The target is a DUF4325 domain-containing protein from Gammaproteobacteria, and the sequence used here may be just one domain of it.

Target sequence: MNTIKVYDLTGRNAISMQKGDKIYQILIENIMEKQKTILDFKDVSLFASPFFNAAIGHLLKDITIDELLIYMEPTNLNDTGKELLNLVISNALSFYSEKENKSE

Its binding site is largely helical. One stretch carries I65, D66, L69 and I70, and another carries K82, L85, N86, I89, S90 and L93. Between them runs a strand from M72 to T75, followed by the loop residue L77.

The binder is a nanobody, numbered sequentially along its chain and not by an antibody scheme.

Starting design: EVQLVESGGGVVQPGGSLRLSCVASRIIVEDRPMAWYRQTPGNQRDWLATIQPTDFKFYADSVKGRFTVSRDNAKNTVYLQMNSLRPEDTALYYCRDIESGYWGQGTLVTVSS

All structures and binding effects described here are computed, and none has been measured. At the start, the binder's CDR2 lies across the target's strand and both helical stretches, CDR3 meets D66, L69 and I70, and framework residues Y37 and W47 add support. Each variant is built on the best design so far, called the parent, and is compared with it.

The first variant pairs F56Y with F58Q in CDR2, and the predicted effect is strongly negative. In the parent, F56 rests on the target's P74, L77, K82 and L85, and F58 on L69, P74, L85 and I89. The variant cannot be docked with confidence, so there are no new contacts to compare. Adding polar groups over this mostly hydrophobic patch may be costly.

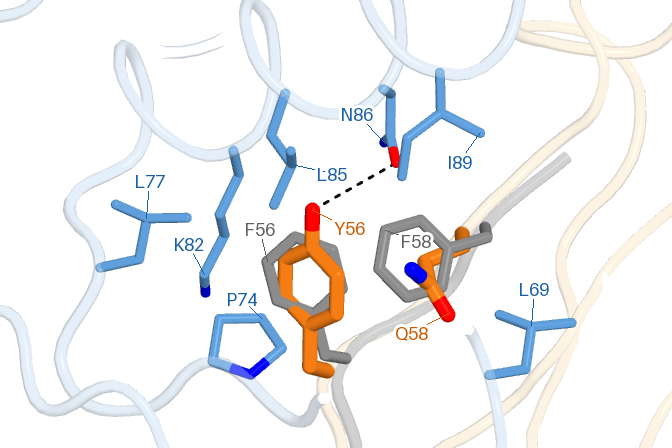
F56Y and F58Q near target L69, P74, L85 and I89, with old side chains in gray, new ones in orange and target residues in blue. Only one of the repeated predictions is pictured each time, with dashes for its possible hydrogen bonds; some don't hold up in repeat predictions, and the text doesn't count them.

K57E in CDR2, together with R96K in CDR3, is predicted to bind far better. Where K57 only grazed the target's N86, E57 forms a backbone hydrogen bond to it, and K96 keeps the salt bridge that arginine made with target D66. The binder's P33 now packs against I70 and its Q52 gains a hydrogen bond to the M72 backbone, though W47 leaves L69. The gain belongs to the pair, and both edits pass into the new parent.

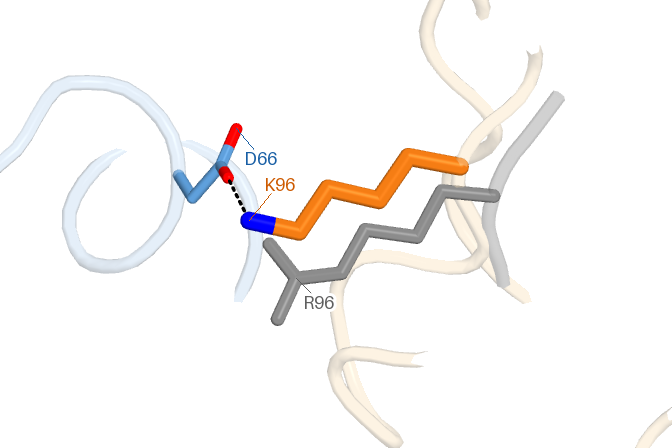
R96K beside target D66.

Combining Q52M and F58L gives a variant that ranks lower. Methionine still lies against the target's E73, but it lacks the amide with which Q52 bonded to the backbone of L69 and M72. L58 touches target N86 and I89, giving up L69, P74 and L85. Either loss could contribute, and the parent stays.

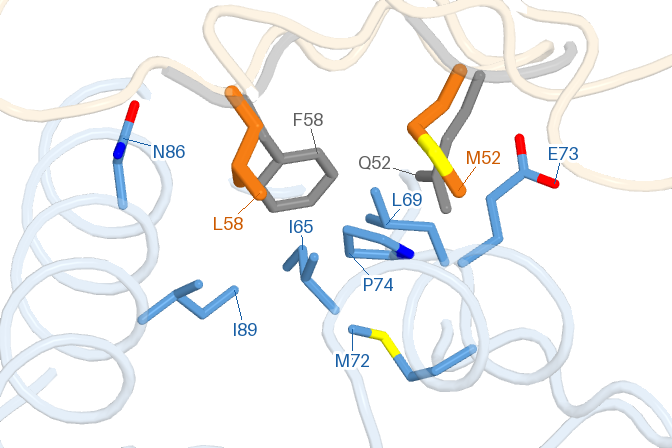
Q52M and F58L among target L69, M72, E73, N86 and I89.

F56W with I98S is predicted to bind worse. Tryptophan covers the same target residues as phenylalanine did: P74, L77 and K82. In CDR3, serine gains a hydrogen bond to target D66 and stays against I70, but no longer reaches L69. The added polar contact is not enough to carry the pair.

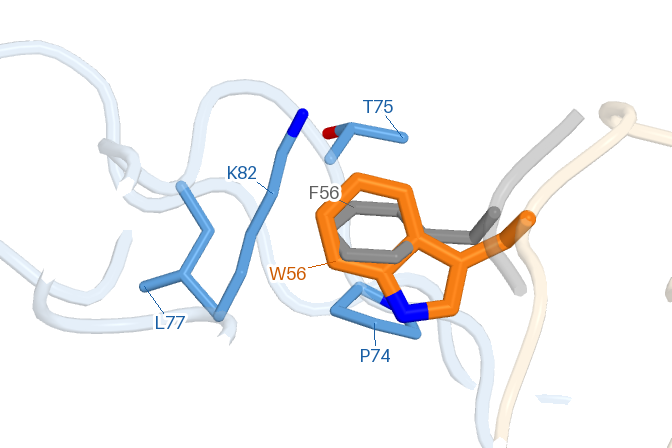
F56W beside target P74, T75, L77 and K82.

On its own, T50L is predicted to be severely damaging. The binder's T50 sits against target L69, and with leucine there, no reliable binding arrangement emerges. A hydrophobic partner might seem ideal for L69, but the space may only admit a small side chain.

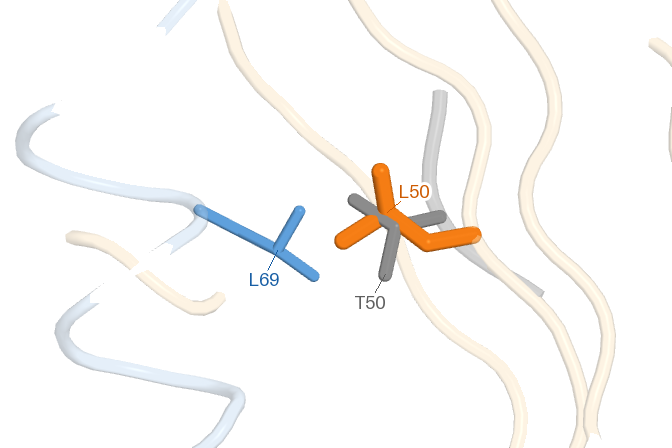
T50L next to target L69.

The variant carrying P53F and F56G ranks far lower. F53 packs on the target's E73 and P74, where proline had only brushed E73, while G56 abandons P74, L77 and K82. The whole binder shifts, and its T50 loses target L69. A ring at 53 apparently cannot stand in for the one at 56, though losing proline and adding glycine could also loosen the loop.

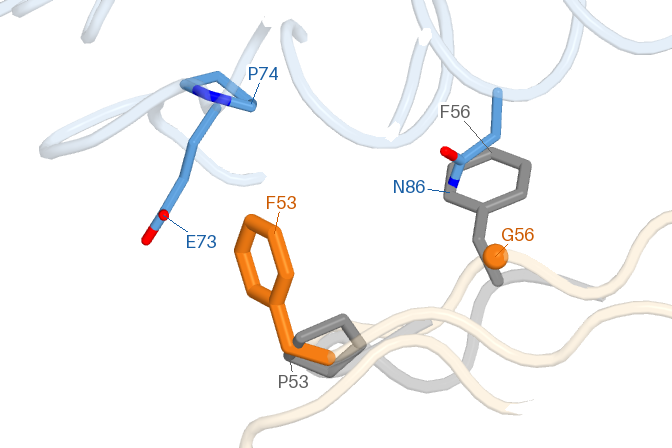
P53F and F56G near target E73, P74 and N86, with the old binder laid onto the new pose.

For E57M, the predicted effect is strongly negative. The backbone hydrogen bond to target N86 fades to a glancing touch, and the binder also loses its P33 contact with I70 and its Q52 bond to M72. These are the contacts that arrived with K57E and R96K, which suggests that glutamate helps seat the binder, even though its own bond uses the main chain.

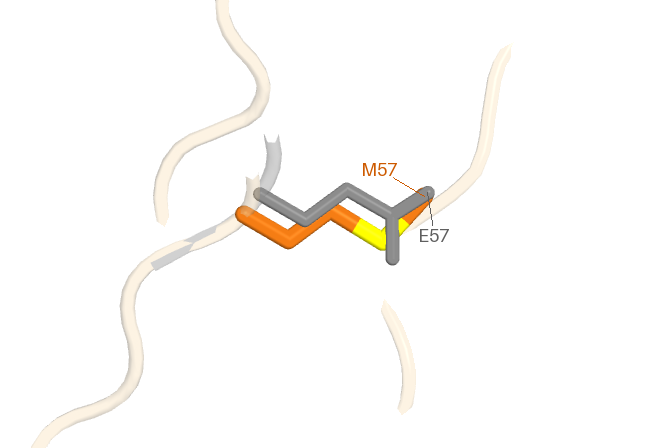
E57M, with no target residue close enough to be drawn.

With E57Y and K96Y, the binder is predicted to bind much worse. Y57 keeps the backbone bond to target N86, although the binder's Y59 loses its own. Uncharged Y96 cannot form the salt bridge and hardly reaches target D66. That is a plausible cost, but it cannot be separated from the removal of glutamate.

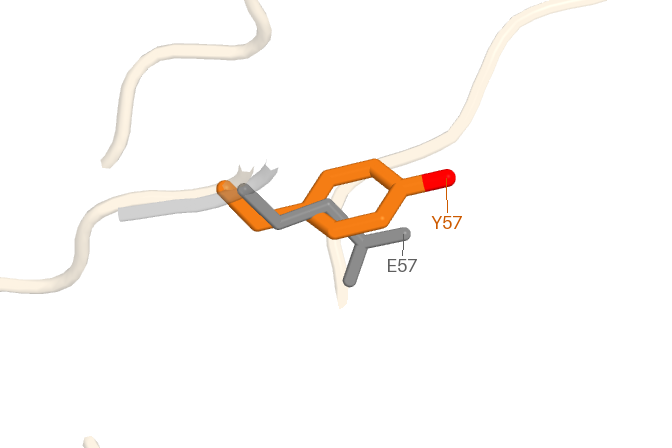
E57Y, with no target residue near enough to appear.

P33V in CDR1, paired with F56I, ranks well below the parent. Valine has no lasting contact with the target, whereas proline lay against I70. Isoleucine holds on to target P74 and K82 but falls short of L77. The binder's Q52 also loses its backbone partners L69 and M72 and its packing on E73, so the disturbance extends beyond the edited positions.

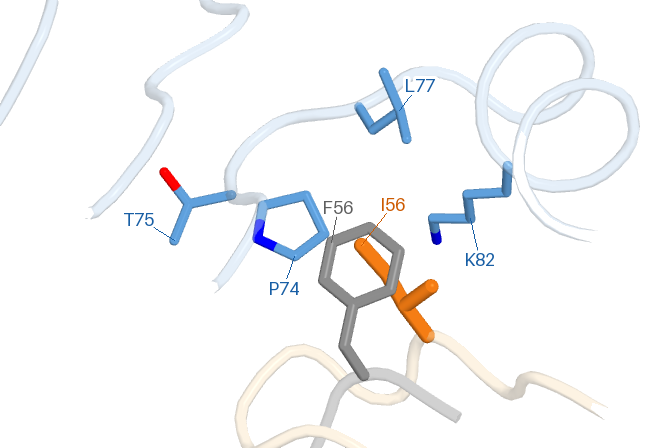
F56I beside target P74, T75, L77 and K82.

The single edit E57N is predicted to be highly damaging. Like methionine, asparagine loses the backbone bond to target N86, while the binder's P33 comes off I70 and Q52 releases the L69 and M72 backbone. Polarity alone is evidently insufficient. Glutamate's negative charge may matter, although no salt bridge is seen to explain why.

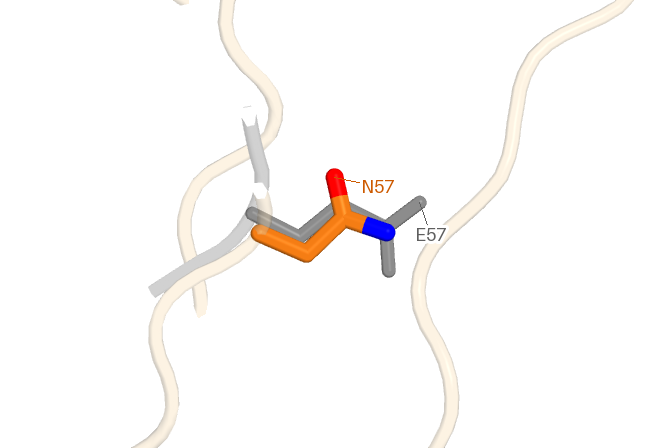
E57N, with no target residue within drawing distance.

E99S in CDR3 is predicted to be tolerated, ranking about level with the parent. E99 forms a salt bridge with the target's K36 and packs on I70, whereas serine merely skims I70. That bridge seems to add little, perhaps because water competes for both charges. With nothing gained, E99 is kept.

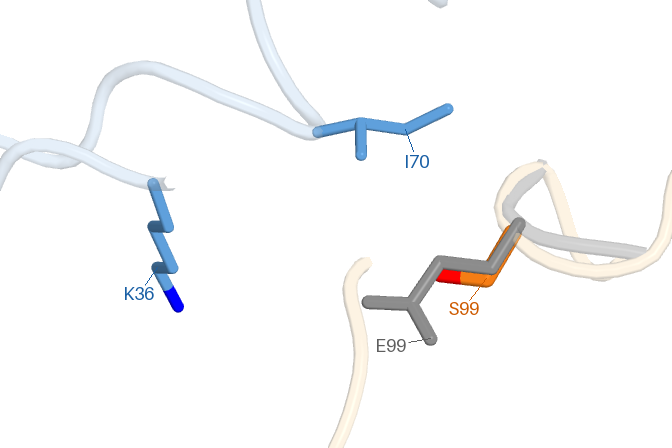
E99S near target K36 and I70.

Next comes I98Y, which ranks far lower. Tyrosine touches the same target residues as isoleucine: D66, L69 and I70. However, the binder's P33 and E99 both lose contact with I70, suggesting that the bulky ring holds its neighbours away from the helix.

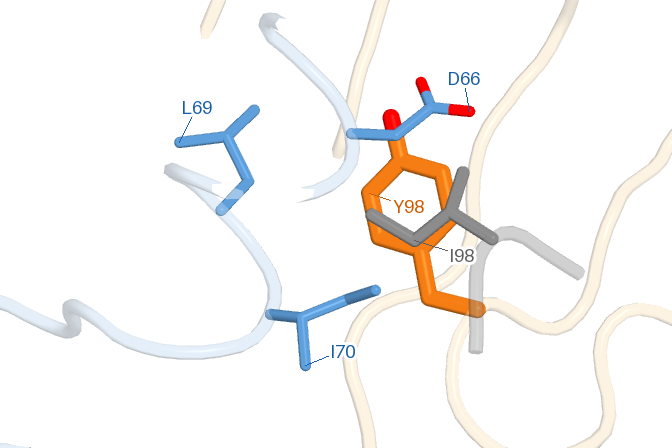
I98Y against target D66, L69 and I70.

Tried alone, F56W is predicted to bind much worse. The larger ring adds target L85 to P74, L77 and K82, but the binder's P33 slips off I70 and Q52 loses its bond to M72. Local gains may thus come at the expense of the overall fit. The drop is larger than when I98S accompanied this edit, so serine probably was not the source of that earlier setback.

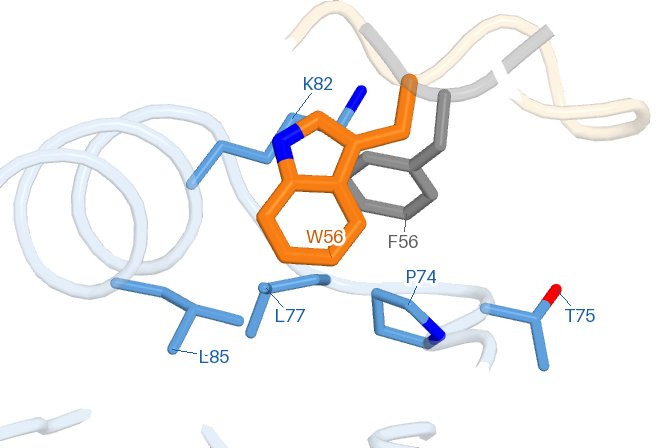
F56W among target P74, L77, K82 and L85.

T50Y plus Q52K has a strongly negative predicted effect. Y50 reaches target I65 as well as L69, and K52 forms a salt bridge with E73 while keeping the bond to the L69 backbone. Yet the bond to M72 goes, and the binder's W47, F58 and P33 lose I65, P74 and I70, respectively. Crowding at position 50 would fit the T50L result, though lysine may share the blame.

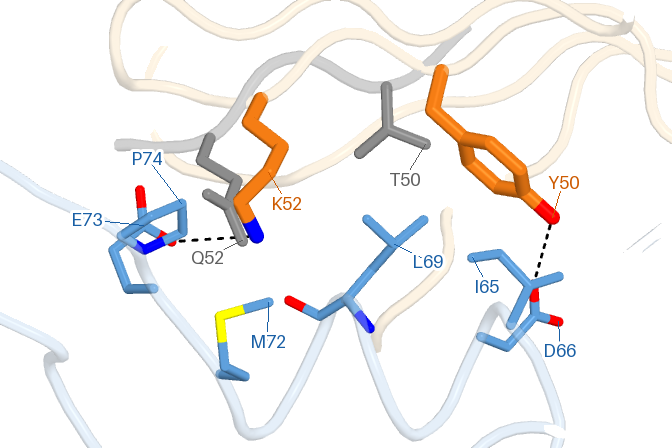
T50Y and Q52K near target I65, L69, M72 and E73.

The combination of T54S and I98L is predicted to be advantageous. Serine preserves threonine's backbone and side-chain hydrogen bonds to target E73, so the methyl group appears dispensable. Leucine keeps target D66 and I70 but lets go of L69. Elsewhere, the binder's Y59 gains a backbone bond to S90 and E99 leaves I70. These small shifts do not single out either edit, and both are carried forward.

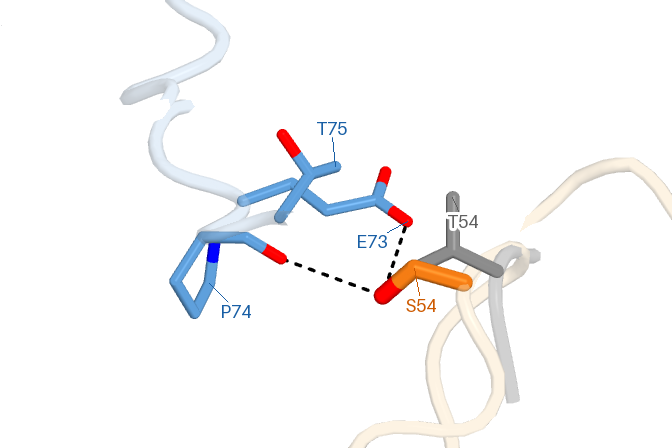
T54S beside target E73, P74 and T75.

On this new parent, F58V ranks higher. Valine retains the target's L69 and I89, gives up P74 and L85, and adds N86. The binder's F56 also loses L77, and Y59 loses its bond to S90, so the contacts do not readily explain the gain. A compact hydrophobic side chain may simply sit more comfortably against the helix. The edit is kept.

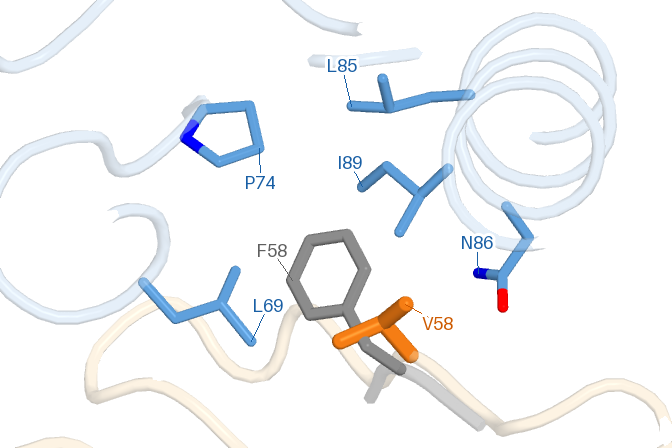
F58V among target L69, P74, L85, N86 and I89.

The best design overall carries T54S, K57E, F58V, R96K and I98L. It has a confidently modelled interface and is predicted to bind far better than the starting design.

Final design: EVQLVESGGGVVQPGGSLRLSCVASRIIVEDRPMAWYRQTPGNQRDWLATIQPSDFEVYADSVKGRFTVSRDNAKNTVYLQMNSLRPEDTALYYCKDLESGYWGQGTLVTVSS

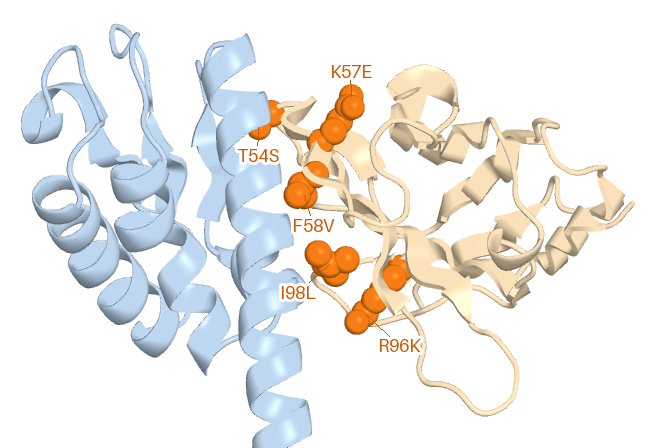
The whole final complex, with the target in pale blue, the binder in pale orange and side chains that differ from the start as orange spheres.

Against this target, the predictions favor a close fit with modestly sized side chains. CDR2 carries most of the interface. It does best with small T50 against target L69, the Q52 amide bonding to the L69 and M72 backbone, and a small hydroxyl side chain at 54 for E73. Phenylalanine is preferred at 56, over target P74, K82 and L85, as is glutamate at 57, whose backbone meets N86. At 58, compact, hydrophobic valine suits L69 and I89.

Outside CDR2, the favored designs keep a positive charge at binder position 96 for target D66, along with P33 and an aliphatic residue at 98 for I70. Framework Y37 and W47, never varied, rest on target D66 and on I65 and L93, while position 99 seems forgiving. The predictions argue against bulk at 50, tryptophan at 56, tyrosine at 98 and replacing E57. They also caution against any new contact that comes at the cost of the binder's hold on target I70 and the M72 backbone.